The nanobody covers a surface of the DUF167 domain-containing protein from Ferrimicrobium sp. that is built from helices, a short piece of strand and neighbouring loops. Hydrophobic side chains lie there among charged ones, several of them arginines.

Target sequence: MSEIDASLATMEDRTEEMVDLHVVVRPGRRIERLSRLSDGSLGVEVRARPIEGKANEATTALIAHVGGVPKSSVVLVAGPSARHKVVRVPKRCADRIHEVLPVVDIR

Starting nanobody: QVQLQESGGGLVQAGGSLRLSCAASGRTIGLLVQGWFRQAPGTEREFVAAISWLTGSTYYADSVKGRFTISIDKAKNTVYLQMNSLKPEDTAVYYCAADYFGEIDGGYQYWGQGTQVTVSS

Predicted starting complex, target first:
């Protein structure tokens, strides 16, 4: 078993609490932007075009960045082809996002 | 909270160059956009340039494109504004700004105290 495999097994043995975030994704935007919506979901704007999972990769990278966690700990669990997605994150990531982002009304 | 400190302002002849620095400290993890604004007396604060901490993408006001370059040193938590071919109309107090949610041209959460740039003819 490689060193990488042993590290992953150790990480999974220390499973931290995960939570699901509902996200609304708008691809092809001018800049990356993350915002908290009044209904409790996250508004995600990414520059990536809506092709071949590029918007999905940009979405998870943005959430991980603002949440202060490794990209590998952010998992798209529903809606890979949909504007409305569910992203599973460590609780500390969700807590950080809620700490640093204001709630905005993007209606 | 995040603290921003500008440096590098001063007096320069038209056609000259200056480099402004903006160092971020405090709770900087997750900062997404950092940029520069400027304000001359009797005018509204205007956007100059911004850069994404995540992607490195850059954005410029039309009035400075081709003359100003924004860059980031992530290891030092510092954003730079290289200002070349300066004109008297670039005279202003330059403010560094940053936030977590990616607003480009307004609505930034954190601001520095400003540094004066004066361009004489």
């Amino acid at each position: 078993m490689s060193e990488i495999d042993a590290s992953l097994a150790t990480m999974e043995d220390r499973t931290e609490e995960m939570v699901d975030l509902h996200v609304v994704v708008r691809p092809g935007r001018r800049i990356e932007r993350l915002s908290r919506l009044s209904d409790g979901s996250l508004g995600v704007e990414v520059r990536a075009r809506p092709i071949e999972g590029k918007a999905n990769e940009a979405t998870t990278a943005l959430i991980a960045h603002v949440g202060g966690v490794p990209k590998s700990s952010v998992v798209l669990v529903a809606g890979p082809s949909a504007r409305h997605k569910v992203v599973r994150v460590p609780k500390r990531c969700a807590d950080r996002i809620h700490e640093v982002l204001p709630v905005v009304d993007i209606r | 909270q995040v603290q921003l400190q500008e440096s590098g302002g001063g007096l320069v002849q038209a056609g000259g160059s200056l480099r402004l620095s903006c160092a971020a400290s405090g709770r900087t993890i997750g900062l997404l956009v950092q940029g520069w604004f400027r304000q001359a007396p009797g005018t509204e604060r205007e956007f100059v340039a911004a850069i994404s901490w995540l992607t490195g993408s850059t954005y410029y006001a039309d009035s400075v494109k081709g003359r100003f370059t924004i860059s980031i040193d992530k290891a030092k938590n510092t954003v730079y504004l290289q200002m070349n071919s300066l004109k008297p109309e670039d005279t202003a107090v330059y403010y560094c700004a940053a936030d977590y949610f990616g607003e480009i041209d307004g609505g930034y959460q954190y601001w520095g105290q400003g540094t004066q740039v004066t361009v004489s003819s």

Residues are numbered sequentially along each chain, with no antibody numbering scheme. All structures and binding changes described here are computational predictions, not experimental observations.

On the target, R30, I31 and E32 form a loop that runs into the strand residues R33 and L34, while R47 sits in another loop. A61, L62, H65 and V66 are helical, as are R96, E99 and V100, which lead into the loop residues L101 and P102. Each mutant is compared with the running best, at first the starting nanobody.

## G102L

G102L, in CDR3, is predicted to diminish binding. The glycine only grazes the target's I31 and E32, and with leucine the complex cannot be modelled with confidence. The loop may need the small size or backbone freedom of glycine here.

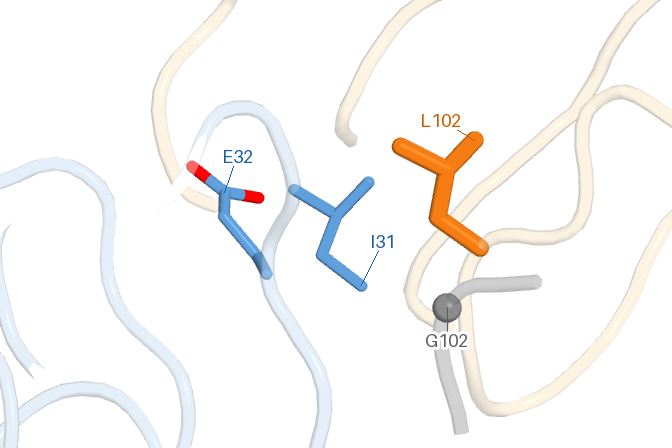
G102L beside the target's I31 and E32, with the old side chain gray, the new one orange and target residues blue, as in all close-ups. Throughout, dashed lines are the polar contacts of just the one model drawn; the discussion ignores those that don't recur across predictions.

## Y100F

The predicted effect of Y100F, in CDR3, is positive. Tyrosine hydrogen-bonds to the target's R96 and rests against its V100, whereas phenylalanine, lacking the hydroxyl, packs against both. An aromatic ring can lie well along an arginine side chain, and that contact seems to suit the site better than the hydrogen bond. This mutant becomes the running best.

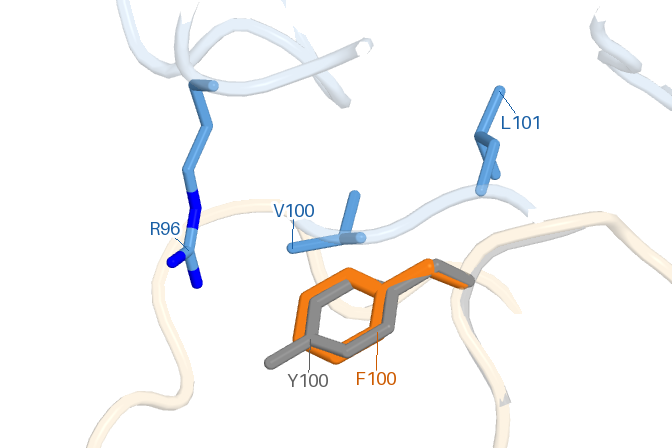
Y100F with the target's R96, V100 and L101.

## T55Q

In CDR2, T55Q is predicted to diminish binding sharply. Threonine packs against the target's E32, and glutamine keeps that contact while adding a hydrogen bond to the same residue. The contacts alone do not explain the loss, though a longer, more flexible side chain may be costly to fit here.

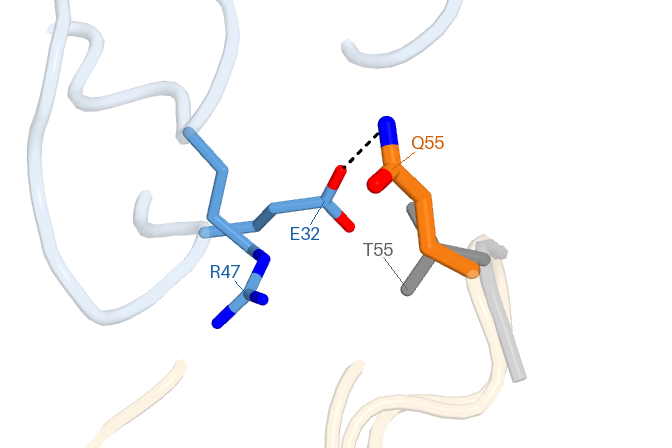
T55Q with the target's E32 and R47.

## L32V

L32V, in CDR1, has a strongly negative predicted effect. Leucine reaches the target's L62, but the shorter valine merely brushes its E32, H65 and V66.

Contacts shift elsewhere too. The binder's V33 and F101 gain packing against the target's I31 and R33, respectively, and its T55 gains a hydrogen bond to the target's E32. Meanwhile, the backbone hydrogen bond between binder F101 and target L34 disappears. Losing the leucine's reach apparently lets the interface settle less favorably.

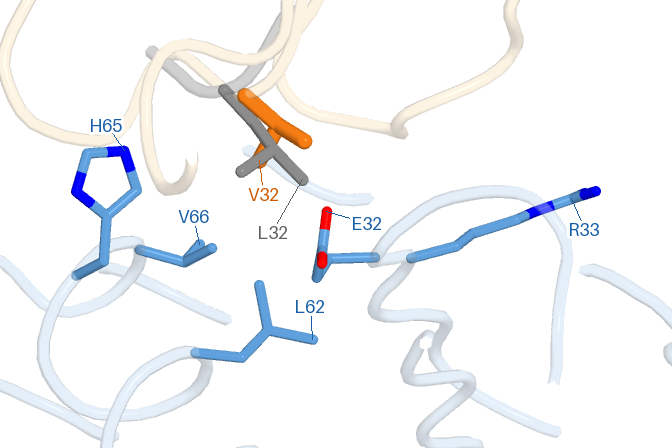
L32V with the target's E32, R33, L62, H65 and V66.

## R27Y

The CDR1 substitution R27Y is predicted to diminish binding. Arginine forms a salt bridge with the target's E99 and a backbone hydrogen bond to its R96, although it also brings its positive charge close to that of R96. Tyrosine keeps the hydrogen bond and packs against R96, but gives up the salt bridge. That pairing appears to outweigh the nearby repulsion.

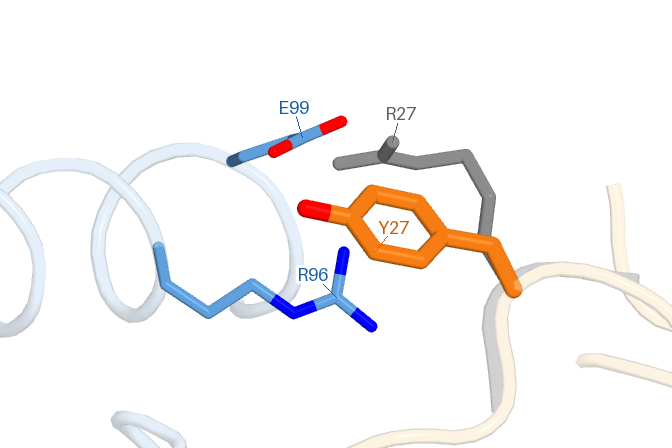
R27Y with the target's R96 and E99.

## G30F

For G30F, also in CDR1, the predicted effect is strongly negative. Glycine makes only slight contact with the target's H65 and V66, and the phenylalanine mutant has no reliable modelled pose. There may be no room for a ring so close to the helix.

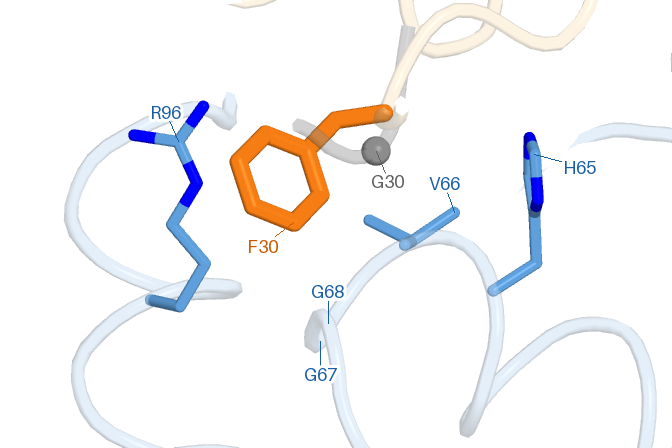
G30F with the target's H65, V66, G67, G68 and R96.

## L31G

L31G is predicted to diminish binding greatly. This CDR1 leucine hydrogen-bonds through its backbone to the target's H65, and with glycine the nanobody's placement becomes uncertain. Glycine could in principle make the same bond, so the leucine side chain may serve to hold the loop in shape.

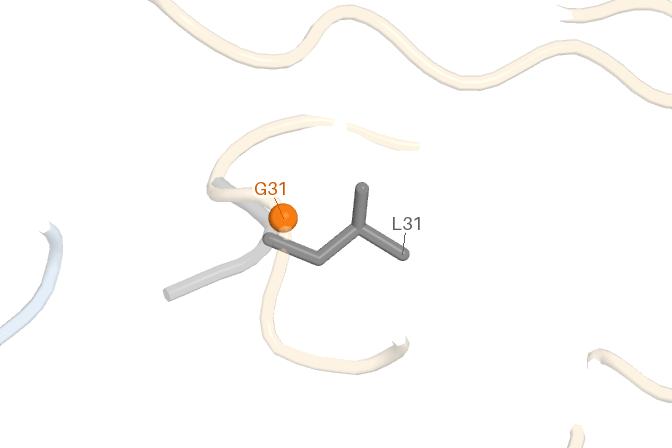
L31G laid onto the earlier design's pose, with no target residue close enough to be drawn.

## G30P

Proline at CDR1 position 30, G30P, has a large negative predicted effect. The glycine's light touch on the target's H65 and V66 gives way to a complex with no dependable pose. Proline both adds bulk and restricts the backbone, and either could disturb this loop.

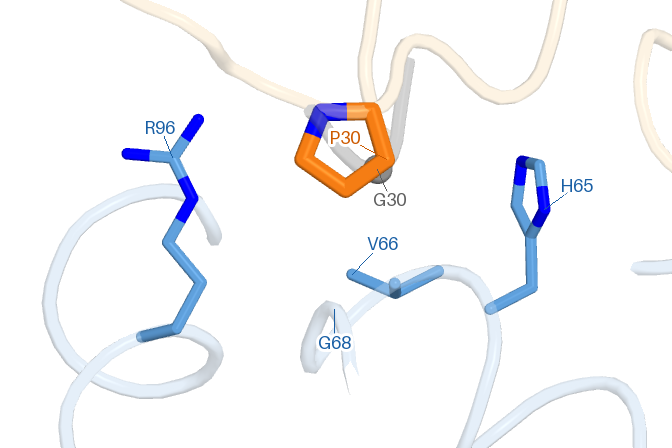
G30P laid onto the earlier design's pose, with the target's H65, V66, G68 and R96.

## G30L

G30L is predicted to diminish binding severely. Once more, replacing the glycine beside the target's H65 and V66 leaves no convincing arrangement of the chains. Since aromatic, cyclic and aliphatic replacements fare alike, the position probably needs very little bulk or a backbone shape that glycine adopts most easily.

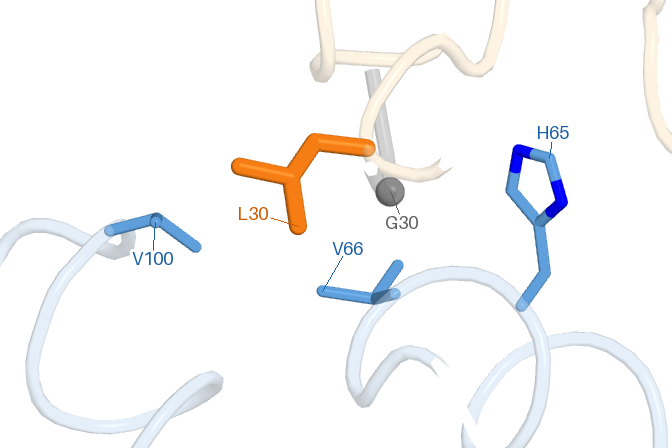
G30L with the target's H65, V66 and V100.

## Y59H

The predicted effect of Y59H, in CDR2, is negative. Tyrosine hydrogen-bonds to the backbone of the target's R30 and packs against its I31. Histidine touches both residues but loses the hydrogen bond, suggesting that the smaller, more polar ring is a poorer match for this loop.

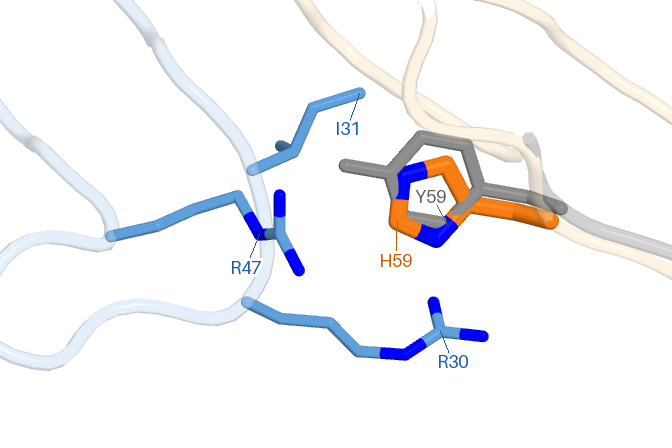
Y59H with the target's R30, I31 and R47.

## I104Y

I104Y, in CDR3, is predicted to diminish binding substantially. Isoleucine nestles against the target's R30 and I31, while the tyrosine mutant cannot be placed confidently. A compact aliphatic side chain seems to fit where a long aromatic one does not.

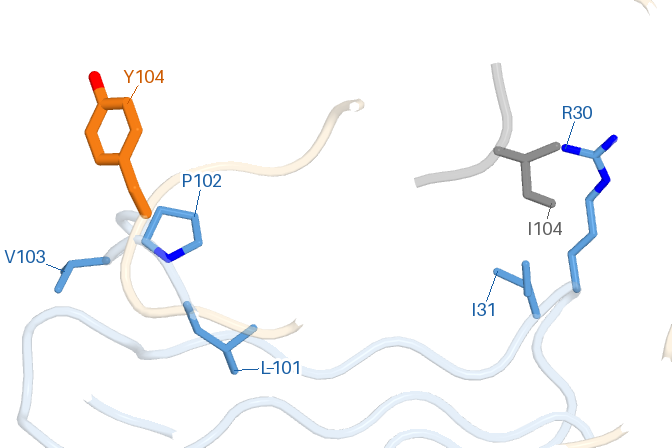
I104Y laid onto the earlier design's pose, with the target's R30, I31, L101, P102 and V103.

## L54N

In CDR2, L54N has a negative predicted effect. Leucine lies against the target's L62 and H65. Asparagine stays on H65 and gains a hydrogen bond to the target's E32, but leaves L62. The new polar contact apparently does not repay the lost hydrophobic one.

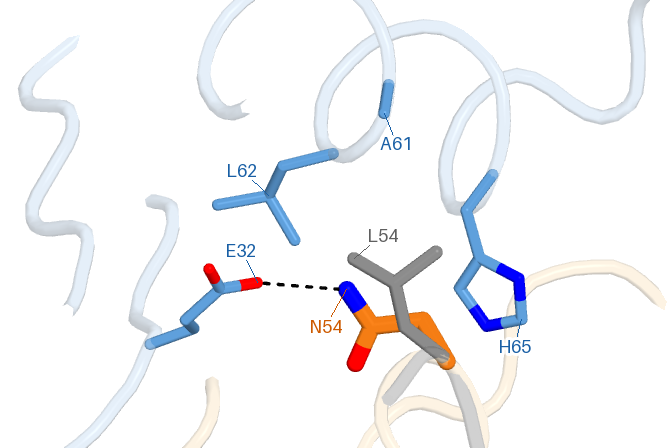
L54N with the target's E32, A61, L62 and H65.

## F100V

F100V is predicted to diminish binding markedly. The CDR3 phenylalanine spans the target's R96 and V100, and valine yields no trustworthy pose. Together with Y100F, this suggests that hydrophobicity alone is not enough and that the site needs the reach and flat face of a ring.

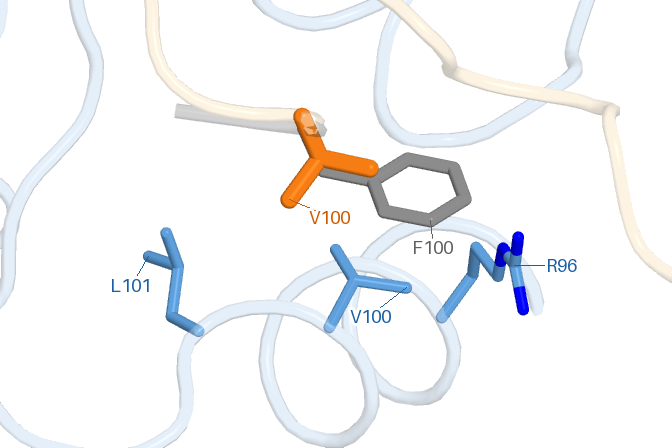
F100V with the target's R96, V100 and L101.

## L32N

For L32N, in CDR1, the predicted effect is strongly negative. With asparagine replacing the leucine that meets the target's L62, the binding mode is left unresolved. Both a shorter hydrophobic residue and a polar one of similar size fare badly, so leucine's length and nonpolar character probably both matter.

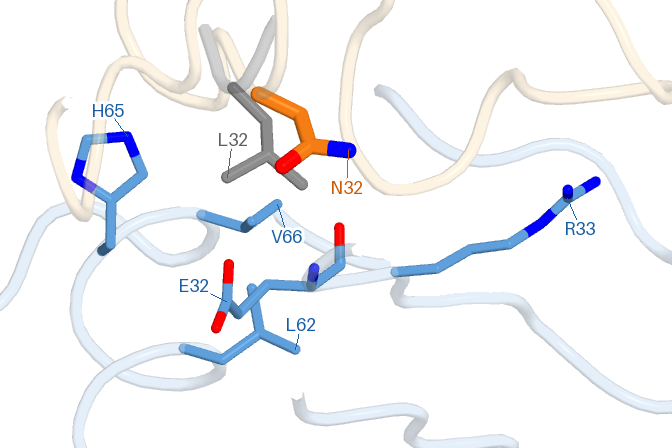
L32N laid onto the earlier design's pose, with the target's E32, R33, L62, H65 and V66.

## L54I

L54I is predicted to diminish binding. Isoleucine keeps the CDR2 leucine's contacts with the target's L62 and H65 and also reaches its E32 and A61. Touching more residues does not help, and the contacts give no clear reason why. Branching nearer the backbone may make for a less comfortable fit.

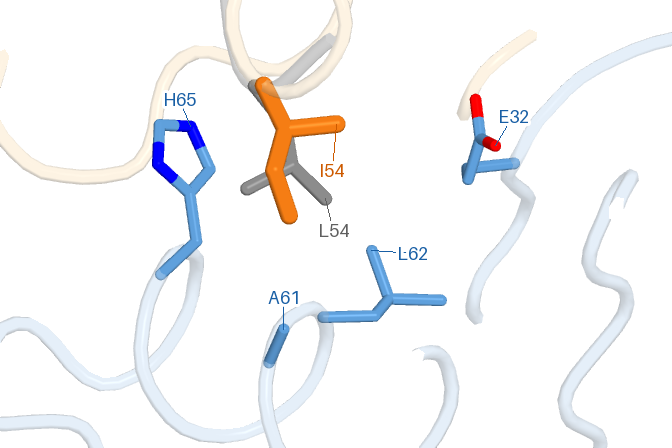
L54I with the target's E32, A61, L62 and H65.

## F101T

F101T, in CDR3, is predicted to boost binding. Phenylalanine packs against the target's L101 and P102, and its backbone hydrogen-bonds to the backbone of target L34. Threonine retains that bond and the L101 contact but no longer reaches P102. Because threonine favors extended backbone shapes, it may support the pairing with the target's strand, although the contacts do not establish this. The substitution joins Y100F in the running best.

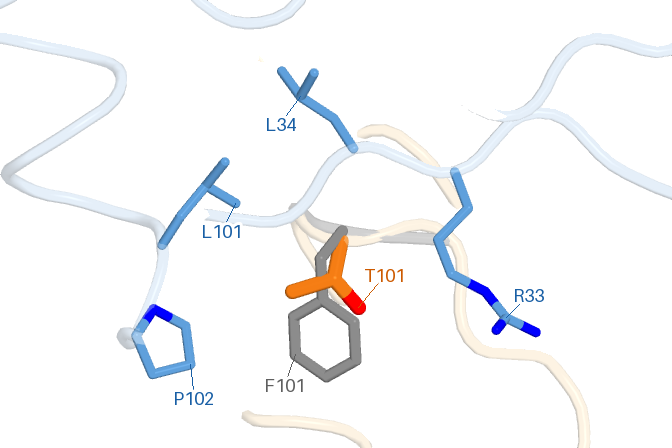
F101T with the target's R33, L34, L101 and P102.

## T55A

The predicted effect of T55A, in CDR2, is negative. Alanine scarcely reaches the target's E32, against which threonine packs, and the binder's S52 gains a hydrogen bond to that glutamate. With both alanine and glutamine faring worse, threonine's intermediate size seems the best fit of the three.

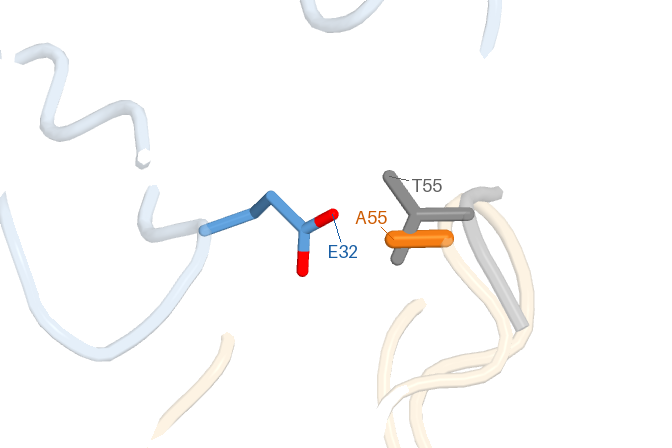
T55A with the target's E32.

## Y59E

Y59E is predicted to diminish binding heavily. In the running best, this CDR2 tyrosine packs against the target's R30 and I31 and hydrogen-bonds to the R30 backbone. Glutamate gives no credible pose, despite the target arginines nearby. As with histidine, the likely cost is the loss of tyrosine's broad ring and long reach.

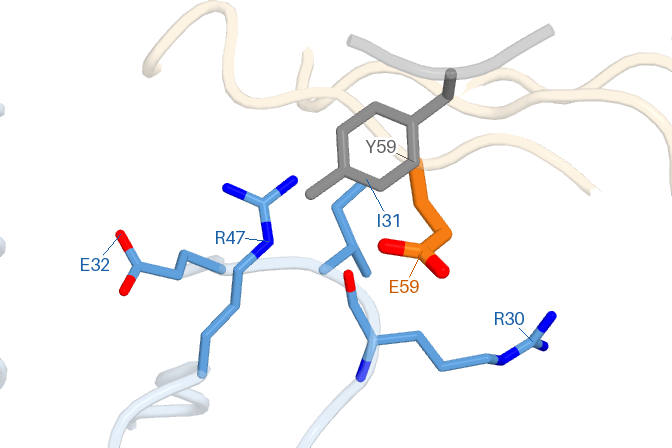
Y59E with the target's R30, I31, E32 and R47.

## D99N

D99N, in CDR3, is predicted to boost binding greatly. Neither aspartate nor asparagine makes a persistent contact with the target, so direct contacts do not explain the gain. Removing a negative charge with little change in shape may favor the loop's bound conformation or alter longer-range electrostatics. The substitution is carried forward.

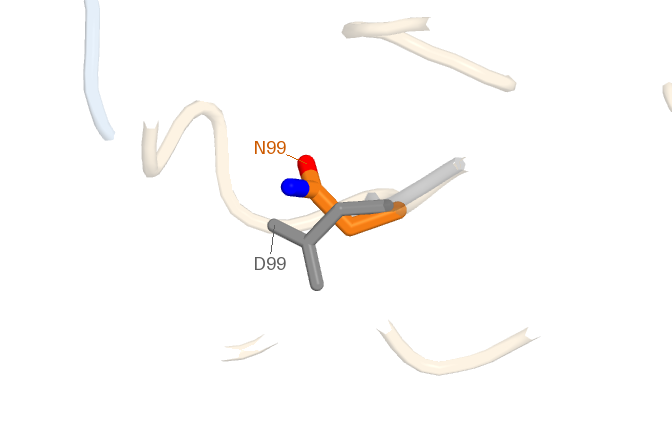
D99N, with no target residue close enough to be drawn.

## The resulting design

The best design overall combines D99N, Y100F and F101T, all adjacent in CDR3. Its interface is modelled with confidence, and it is predicted to bind far better than the starting nanobody.

Final nanobody: QVQLQESGGGLVQAGGSLRLSCAASGRTIGLLVQGWFRQAPGTEREFVAAISWLTGSTYYADSVKGRFTISIDKAKNTVYLQMNSLKPEDTAVYYCAANFTGEIDGGYQYWGQGTQVTVSS

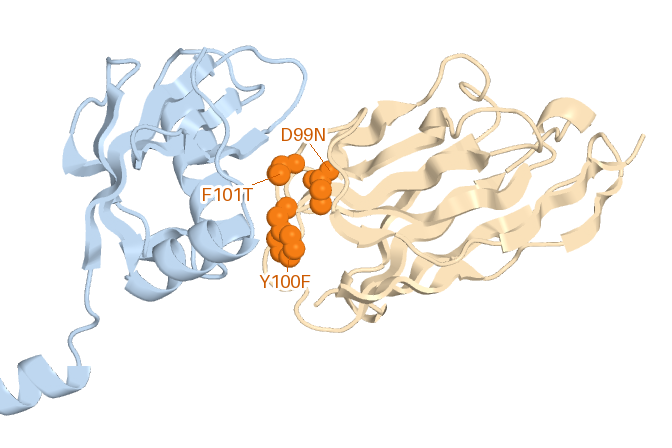
The whole final complex, with the target pale blue, the binder pale orange and the side chains that differ from the start as orange spheres.

## What the target wants

In CDR1, the predictions favor arginine at 27 to pair with the target's E99, glycine at 30, and leucine at 31 and 32. The backbones of binder R27 and I29 hydrogen-bond to the target's R96, that of binder L31 bonds to target H65, and binder L32 packs against target L62.

In CDR2, they favor leucine at 54 against the target's L62 and H65, threonine at 55, and tyrosine at 59 against its I31. The binder's S57, never varied, hydrogen-bonds to target R47.

In CDR3, they favor neutral asparagine at 99 and phenylalanine at 100, lying on the target's R96 and V100. Threonine at 101 touches target L101 and keeps the backbone bond to target L34. Glycine is preferred at 102, and isoleucine at 104 against target I31. The binder's E103 and Q109, also untested, supply a salt bridge to the target's R33 and a hydrogen bond to its V100 backbone, respectively.

The predictions argue against adding bulk at binder positions 30, 102 and 104, against shrinking the side chains at 31, 32, 59 and 100, and against trading hydrophobic packing for polar groups. They also caution against pursuing the target's E32, since every mutant that gains a hydrogen bond to it is predicted to bind less well.